Swaps in a minibinder against a putative low-complexity protein

The target is a putative low-complexity protein from Allocoleopsis franciscana.

Target sequence: MSKTNLSGADLSKANLSQADLTMADLWGMNLSEADLTGANLAGANLWGANLAGANLSEANLSGANLEEADLTGATLKGIDLSTVDLTRASLGGAIMPDGTIYNEKNPSLNQLPTPETQ

Starting binder sequence: SKEEEKQLRIYVKYLVYQYFGDADDEELIDSILEEAINDPEFEYVEEKDDFVSLVEKIIKKRQ

The two are predicted to dock like this:
């Protein structure tokens, strides 16, 4: 029997701009390169989600759980990350809320909650 | 495939975190993943929720 997509729902490159995804259970899902511009992800569970290269510009991530998420190369312009759990998230090459590129060598320069060290 | 196994590992890691509170125990995660993939019920896993249920049974057995 073929196991067709146990890797999770594949929403890569999906157009989810302006989508209402409040409180959505999206943990572990593949959202790489998805268009999430202006989407409402308040309270969403994005633990371990693949958001590599995704466009999250102007999205609402209030209270979202992005622990272990892959945000490599994602665009986060205009987002308020103050209430977002980014513990152990990957942010290399991401465009941060102020438009700058995430600085992995000196994380304090990114002016956002520091990933929890374990 | 290697890509599928990586994704299944993410599911195991999440569940270990939910039940044990420690997503950094790589040996436990790998042990549970190995047990799940080799479980006879894995043959009947067709989607994410099936795999999650299988892993939860393994975790609860170990607790």

All structures and binding outcomes here are computational predictions, and none was measured in an assay.

Trial 1. I10Y/Y14L was disfavored by the calculation relative to the starting design, which remained the running best. In binder helix 1, I10 had grazed target G28, W47 and G48, while Y14 had packed against target W27 and W47 and hydrogen-bonded to N45. The variant could not be placed with confidence. Leucine lacks tyrosine's ring and hydroxyl, and a tyrosine at position 10 may have been too bulky, but the two effects could not be separated.

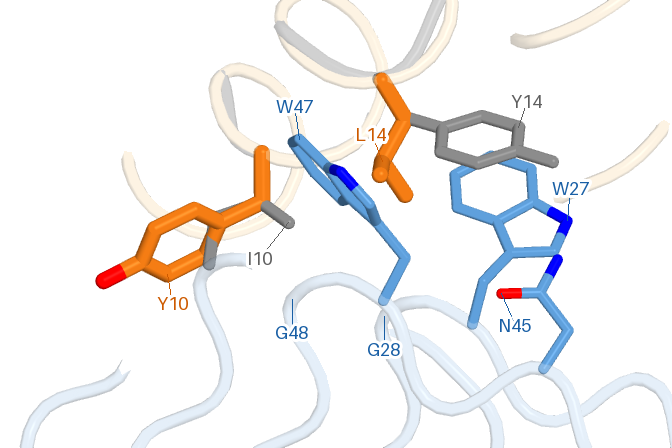
I10Y/Y14L laid onto the earlier design's pose near target W27, N45 and W47, with old side chains gray, new ones orange and target residues blue. Each close-up shows one of several predicted models, with close polar atoms joined by dashes; some don't hold up in repeat predictions, and the text doesn't count them.

Trial 2. E4K/E46V was more likely to bind, by the model, and became the running best. In binder helix 1, E4 had only brushed target K3, whereas K4 hydrogen-bonded to the backbone of target T4. In a binder loop, a faint contact between E46 and target L6 became a backbone-to-backbone hydrogen bond with V46. Binder Q7 shifted its packing from target S7 to L6, and binder Y11 lost its bond to the L6 backbone. Valine's preference for an extended chain may have helped the loop pair with the target, though neither swap was tested alone.

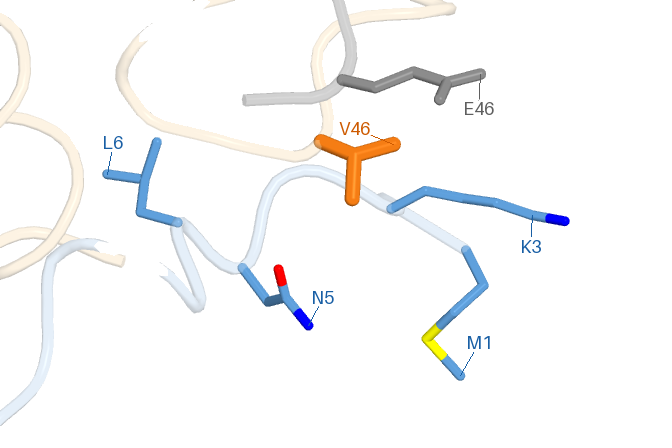
E46V beside target M1, K3, N5 and L6.

Trial 3. Y11L/E47Y was expected to reduce affinity and was dropped. Y11, in binder helix 1, had rested against target L6, W27 and G28, while the binder's loop residue E47 had only skimmed target L6 and S7. No reliable binding arrangement emerged. Leucine may have fitted tyrosine's space poorly, or the new ring may have disturbed the loop.

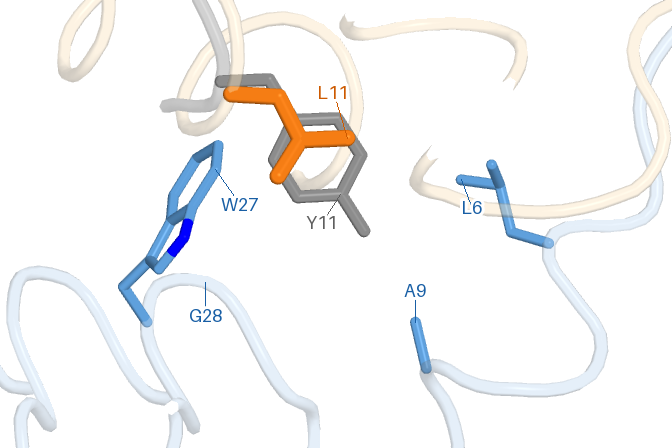
Y11L with target L6, A9, W27 and G28.

Trial 4. The calculation disfavored D24R, leaving the running best unchanged. D24, in a binder loop, had formed a salt bridge with target R88 while lying near the like-charged target E68. R24 held no lasting contact, and the binder shifted. Binder Y11, F42 and V45 gained contacts with target L6, but binder Q7 lost its packing there and V46 lost its backbone bond. The salt bridge may have been worth more than relief from the repulsion.

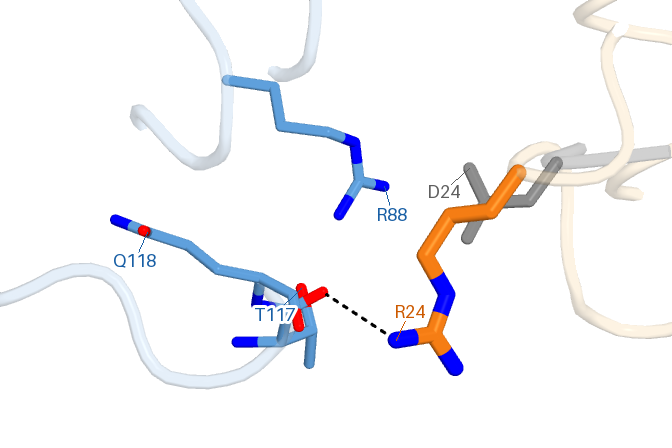
D24R near target R88, T117 and Q118.

Trial 5. Q7K was much less likely to bind, by the model, and was discarded. Q7, in binder helix 1, had packed on target L6 and hydrogen-bonded to the backbone of target G28. With lysine, the binder's placement was uncertain. Glutamine's neutral amide can both donate and accept hydrogen bonds, and a longer, charged group that only donates probably suited this stretch of backbone poorly.

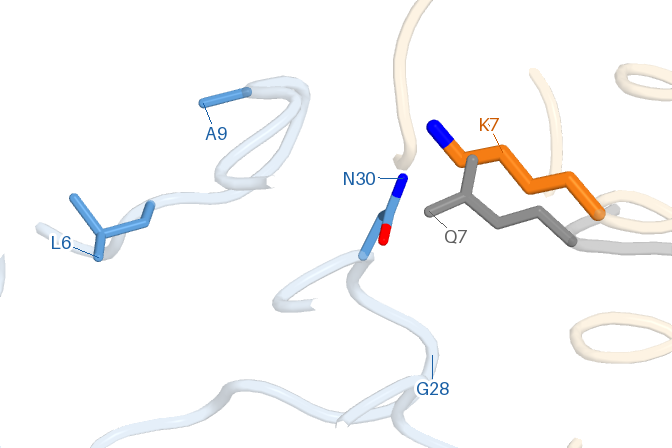
Q7K among target L6, A9, G28 and N30.

Trial 6. Y14F/Y17V, both in binder helix 1, was expected to reduce affinity sharply and was not kept. Y14 had packed on target W27 and W47 and bonded to N45, while Y17 had lightly touched target W47 and E67. The model found no dependable placement for the variant. Phenylalanine keeps the ring but lacks the hydroxyl, so the bond to N45 may have mattered, although Y17V could also have been responsible.

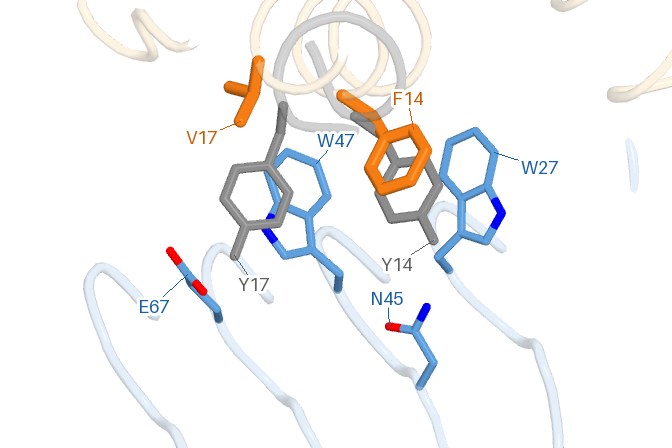
Y14F/Y17V with target W27, N45, W47 and E67.

Trial 7. Y11M/F42L was favored by the calculation and became the running best. In binder helix 1, M11 packed on target W27, where Y11 had also met L6 and G28. In helix 3, L42 settled against target T4, which F42 had only grazed. Binder I10 gained packing on target W47, binder K48 on target M29, and binder V46 formed a backbone bond with target G8. Binder D24 no longer lay close to target E68. Slimmer side chains may have let the surfaces seat more closely, but the credit belonged to the pair.

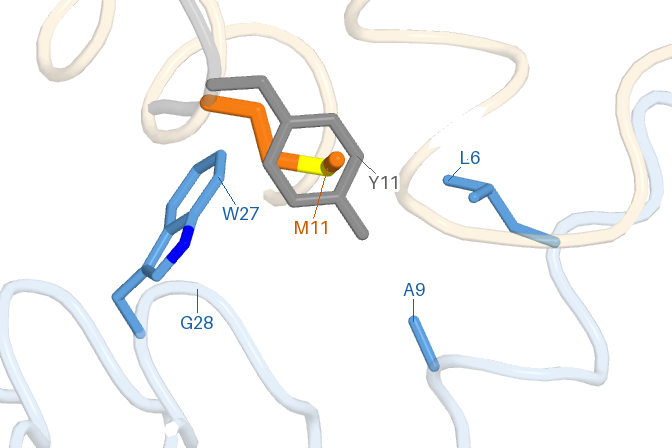
Y11M with target L6, A9, W27 and G28.

Trial 8. L15I was expected to enhance affinity and was carried forward. Both side chains packed on target W27 from binder helix 1, so the contacts changed elsewhere. Binder L42 gained a backbone hydrogen bond to target T4, and binder K48 gained packing on target A9 and a bond to the backbone of target D25. Isoleucine branches closer to the main chain, which may have adjusted the fit around the tryptophan.

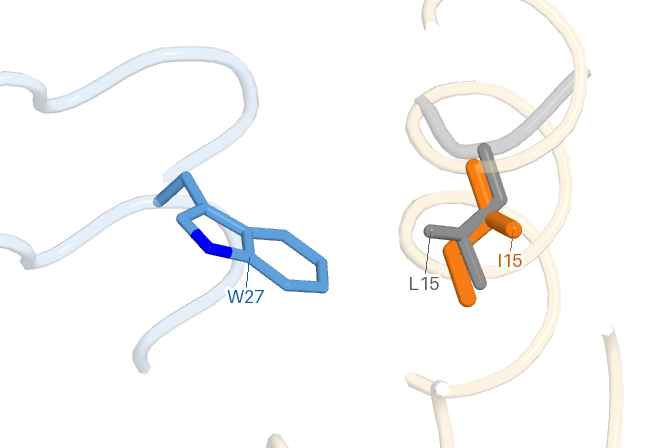
L15I beside target W27.

Trial 9. Q7A was strongly disfavored by the calculation, and the running best stood. By this point Q7, in binder helix 1, had been hydrogen-bonding to the backbones of both target A9 and G28. Alanine's methyl group can make neither bond, and the variant had no trustworthy placement. The glutamine appeared to anchor the helix by bridging two target loops.

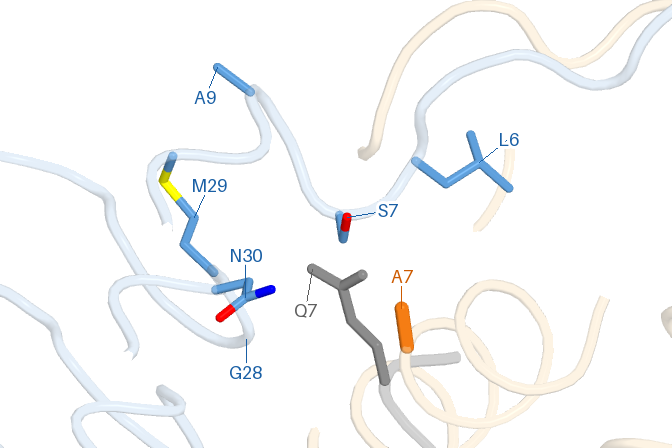
Q7A near target A9, G28 and their neighbors.

Trial 10. With Q7R, the binder was far less likely to bind, by the model, and the swap was dropped. Arginine replaced the glutamine that had bonded to the target's A9 and G28 backbones, and the complex could not be modelled confidently. Arginine has ample hydrogen-bond donors, so the site seemed to need glutamine's particular length and neutral amide.

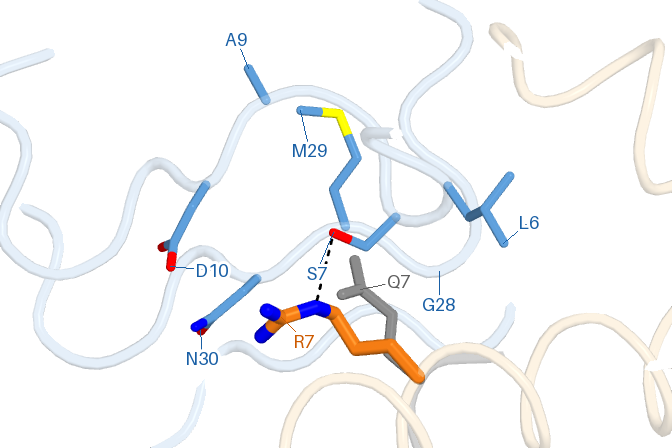
Q7R near target A9, D10, G28 and N30.

Trial 11. L42I left predicted binding about the same, and the running best kept its leucine. In binder helix 3, L42 had packed on target T4 and bonded to it through the backbone, whereas I42 packed on target K3 and T4. Binder V45 gained a backbone bond to T4, and binder Q7 and L8 gained packing on target L6. The position appeared to accept either aliphatic shape.

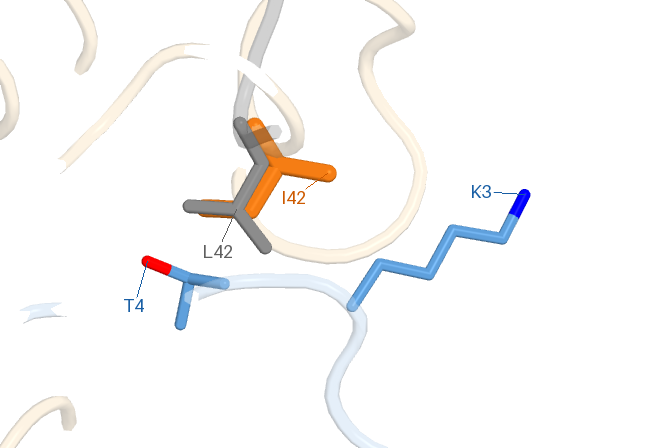
L42I beside target K3 and T4.

Trial 12. The calculation favored D50E, which became the running best. Neither side chain, in binder helix 4, kept a persistent contact with the target. Elsewhere, binder L8 gained packing on target M1 and binder E43 on target K3, while binder L42 lost its backbone bond to target T4. The contacts did not clearly explain the gain, though glutamate's greater helix propensity may have steadied the binder.

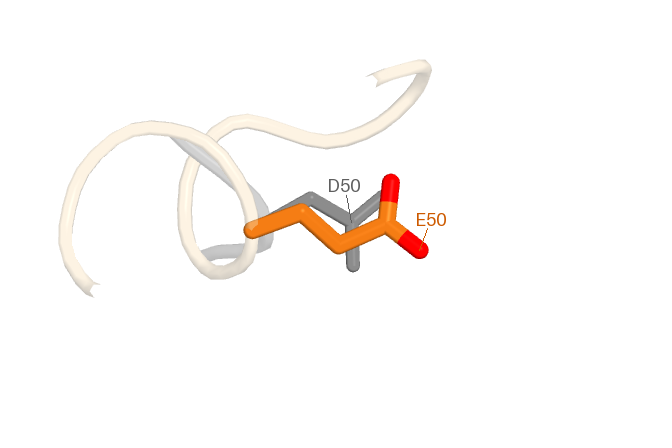
D50E, with no target residue close enough to be drawn.

Trial 13. I15A was expected to reduce affinity greatly and was set aside. I15 had packed on target W27 from binder helix 1, and with alanine the binder's position became doubtful. Cutting the side chain to a methyl group probably left a gap beside the tryptophan.

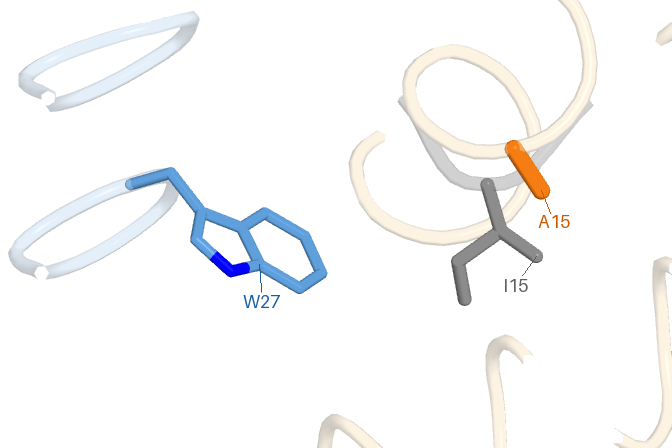
I15A beside target W27.

Trial 14. L8F was less likely to bind, by the model, and was not carried forward. L8, in binder helix 1, had packed on target M1, T4 and L6, but F8 kept only T4 and L6. Binder E5 and I37 also lost their packing on M1, and binder K4 its packing on T4. The larger ring may have displaced the target's N-terminus.

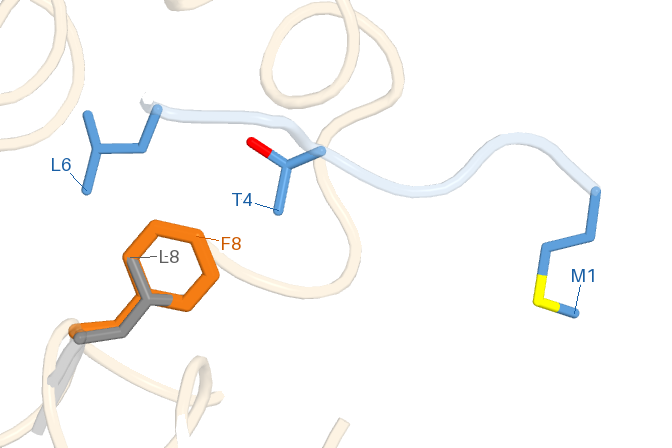
L8F with target M1, T4 and L6.

Trial 15. The calculation heavily disfavored K13Q/V52F, so the running best was retained. K13, in binder helix 1, had packed on target W47 and formed a salt bridge with target E68. V52, in helix 4, had packed on target W27. The variant's docking was too uncertain to interpret. Glutamine cannot form the salt bridge and phenylalanine may have crowded W27, so either swap could have been the cause.

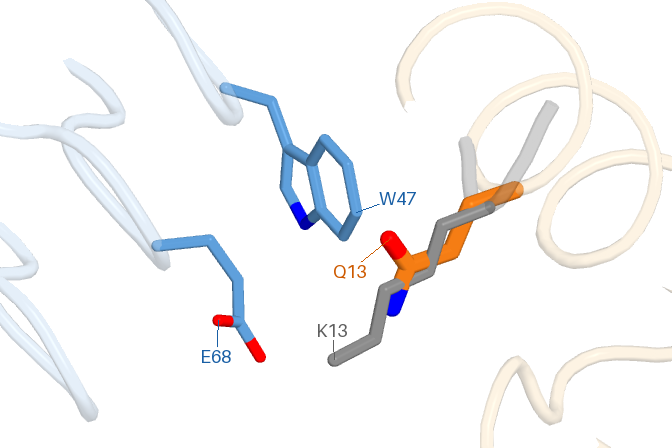
K13Q with target W47 and E68.

Trial 16. I10K/I37V was much less likely to bind, by the model, and was discarded. I10, in binder helix 1, had packed on target W47 and G48, and I37, in helix 2, on target M1. No convincing complex was predicted. Lysine brought a charge to a nonpolar contact and valine shortened the reach toward M1, but their shares of the loss were unknown.

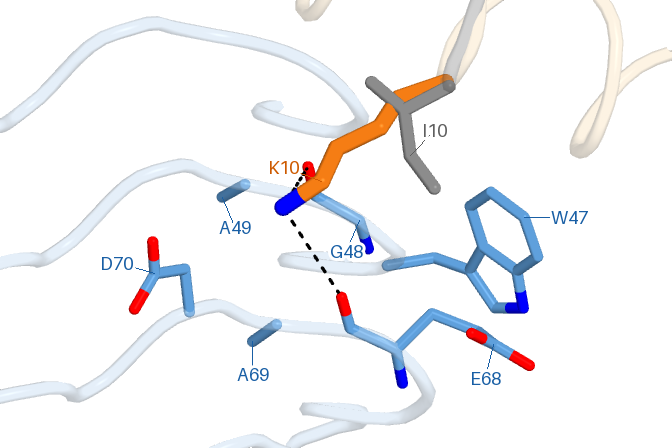
I10K near target W47, G48, E68 and D70.

Trial 17. Q7Y was expected to reduce affinity markedly, and the running best kept its glutamine. Q7 had linked binder helix 1 to the target's A9 and G28 backbones, whereas the tyrosine variant could not be positioned reliably. Like lysine, alanine and arginine, tyrosine presumably could not reproduce the amide's bonding geometry.

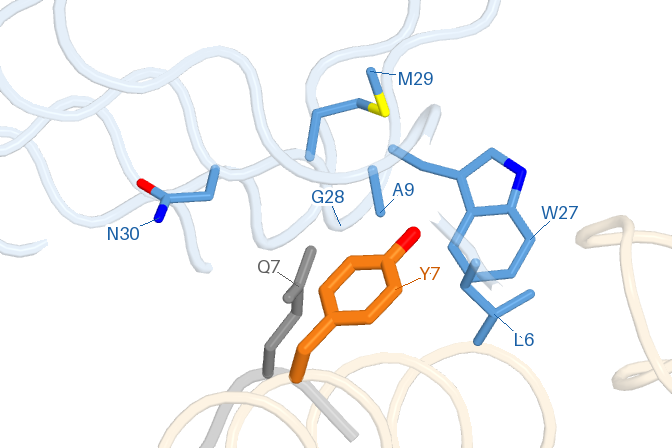
Q7Y among target L6, A9, W27 and G28.

Trial 18. I15M was strongly disfavored by the calculation and was dropped. Where I15 had packed on target W27 from binder helix 1, M15 made only glancing contact. Binder K48 lost its packing on target A9 but gained a salt bridge with target D25, and binder V46 gained packing on target N5. Taken with leucine and alanine, this suggested that W27 was best supported here by a compact, branched side chain.

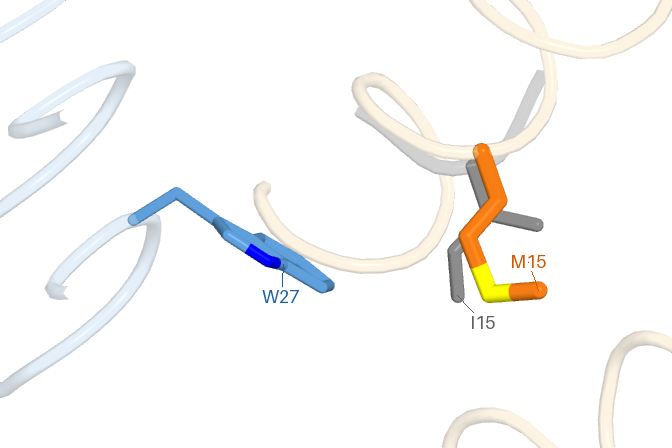
I15M beside target W27.

Trial 19. L42E was expected to reduce affinity substantially, leaving the running best unchanged. In binder helix 3, L42 had simply packed on target T4. E42 packed on target S2, K3 and T4 and hydrogen-bonded to all three. Binder K4 and V45 gained contacts with T4, and binder I37 with S2, but binder E5, L8 and I37 all lost their packing on target M1. The added polar contacts apparently did not repay that loss and the cost of partly burying a charge.

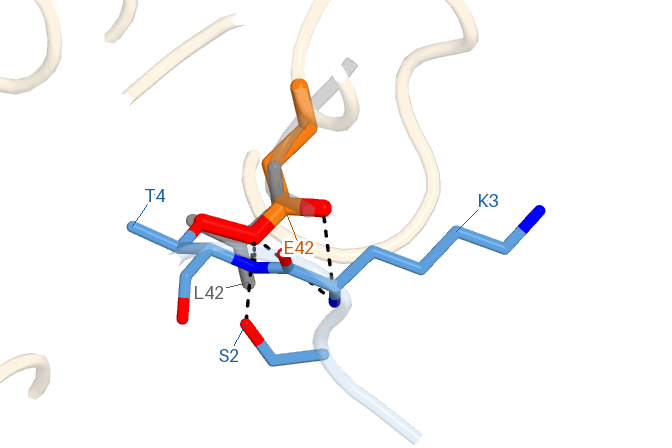
L42E with target S2, K3 and T4.

The best design overall came from trial 12 and carried E4K/Y11M/L15I/F42L/E46V/D50E. The calculation favored it strongly over the starting design and predicted its interface with confidence.

Final binder sequence: SKEKEKQLRIMVKYIVYQYFGDADDEELIDSILEEAINDPELEYVVEKDEFVSLVEKIIKKRQ

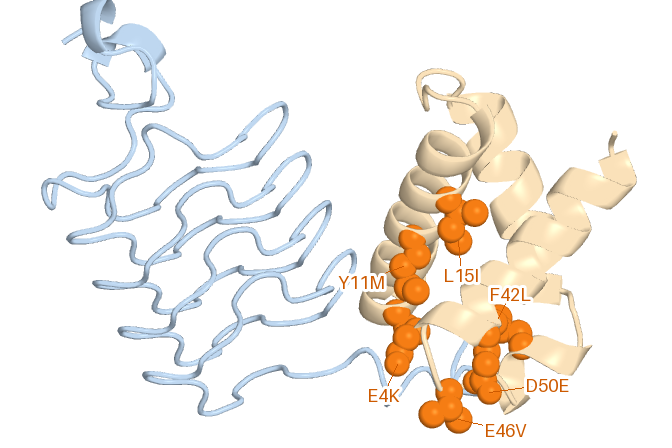
The final complex, with the target pale blue, the binder pale orange and side chains that differ from the start shown as orange spheres.

The predictions favored a binder that surrounded the target's two loop tryptophans. Binder M11, Y14, I15, K48 and V52 packed on target W27, and binder I10, K13 and Y14 on target W47. Single swaps made the clearest case for isoleucine at binder position 15 and for glutamine at position 7, bonded to the target's A9 and G28 backbones. Support for a nonpolar residue at binder position 10, methionine at 11, lysine at 13 facing target E68, tyrosine at 14 facing target N45 and a small residue at 52 came only from paired swaps.

Along the target's N-terminal segment, the predictions favored aliphatic packing and backbone pairing: leucine at binder position 8, leucine or isoleucine at 42, and binder V45 and V46 bonded to the target's L6 and G8 backbones. Binder K4 added a bond to the backbone of target N5. Away from the interface, glutamate was preferred to aspartate at binder position 50.

The calculation argued against replacing binder Q7, using alanine or methionine at position 15, and placing phenylalanine at 8, arginine at 24 or glutamate at 42. Extra hydrogen bonds did not ensure better predicted binding, and both swaps seen to strip the packing from target M1 were disfavored.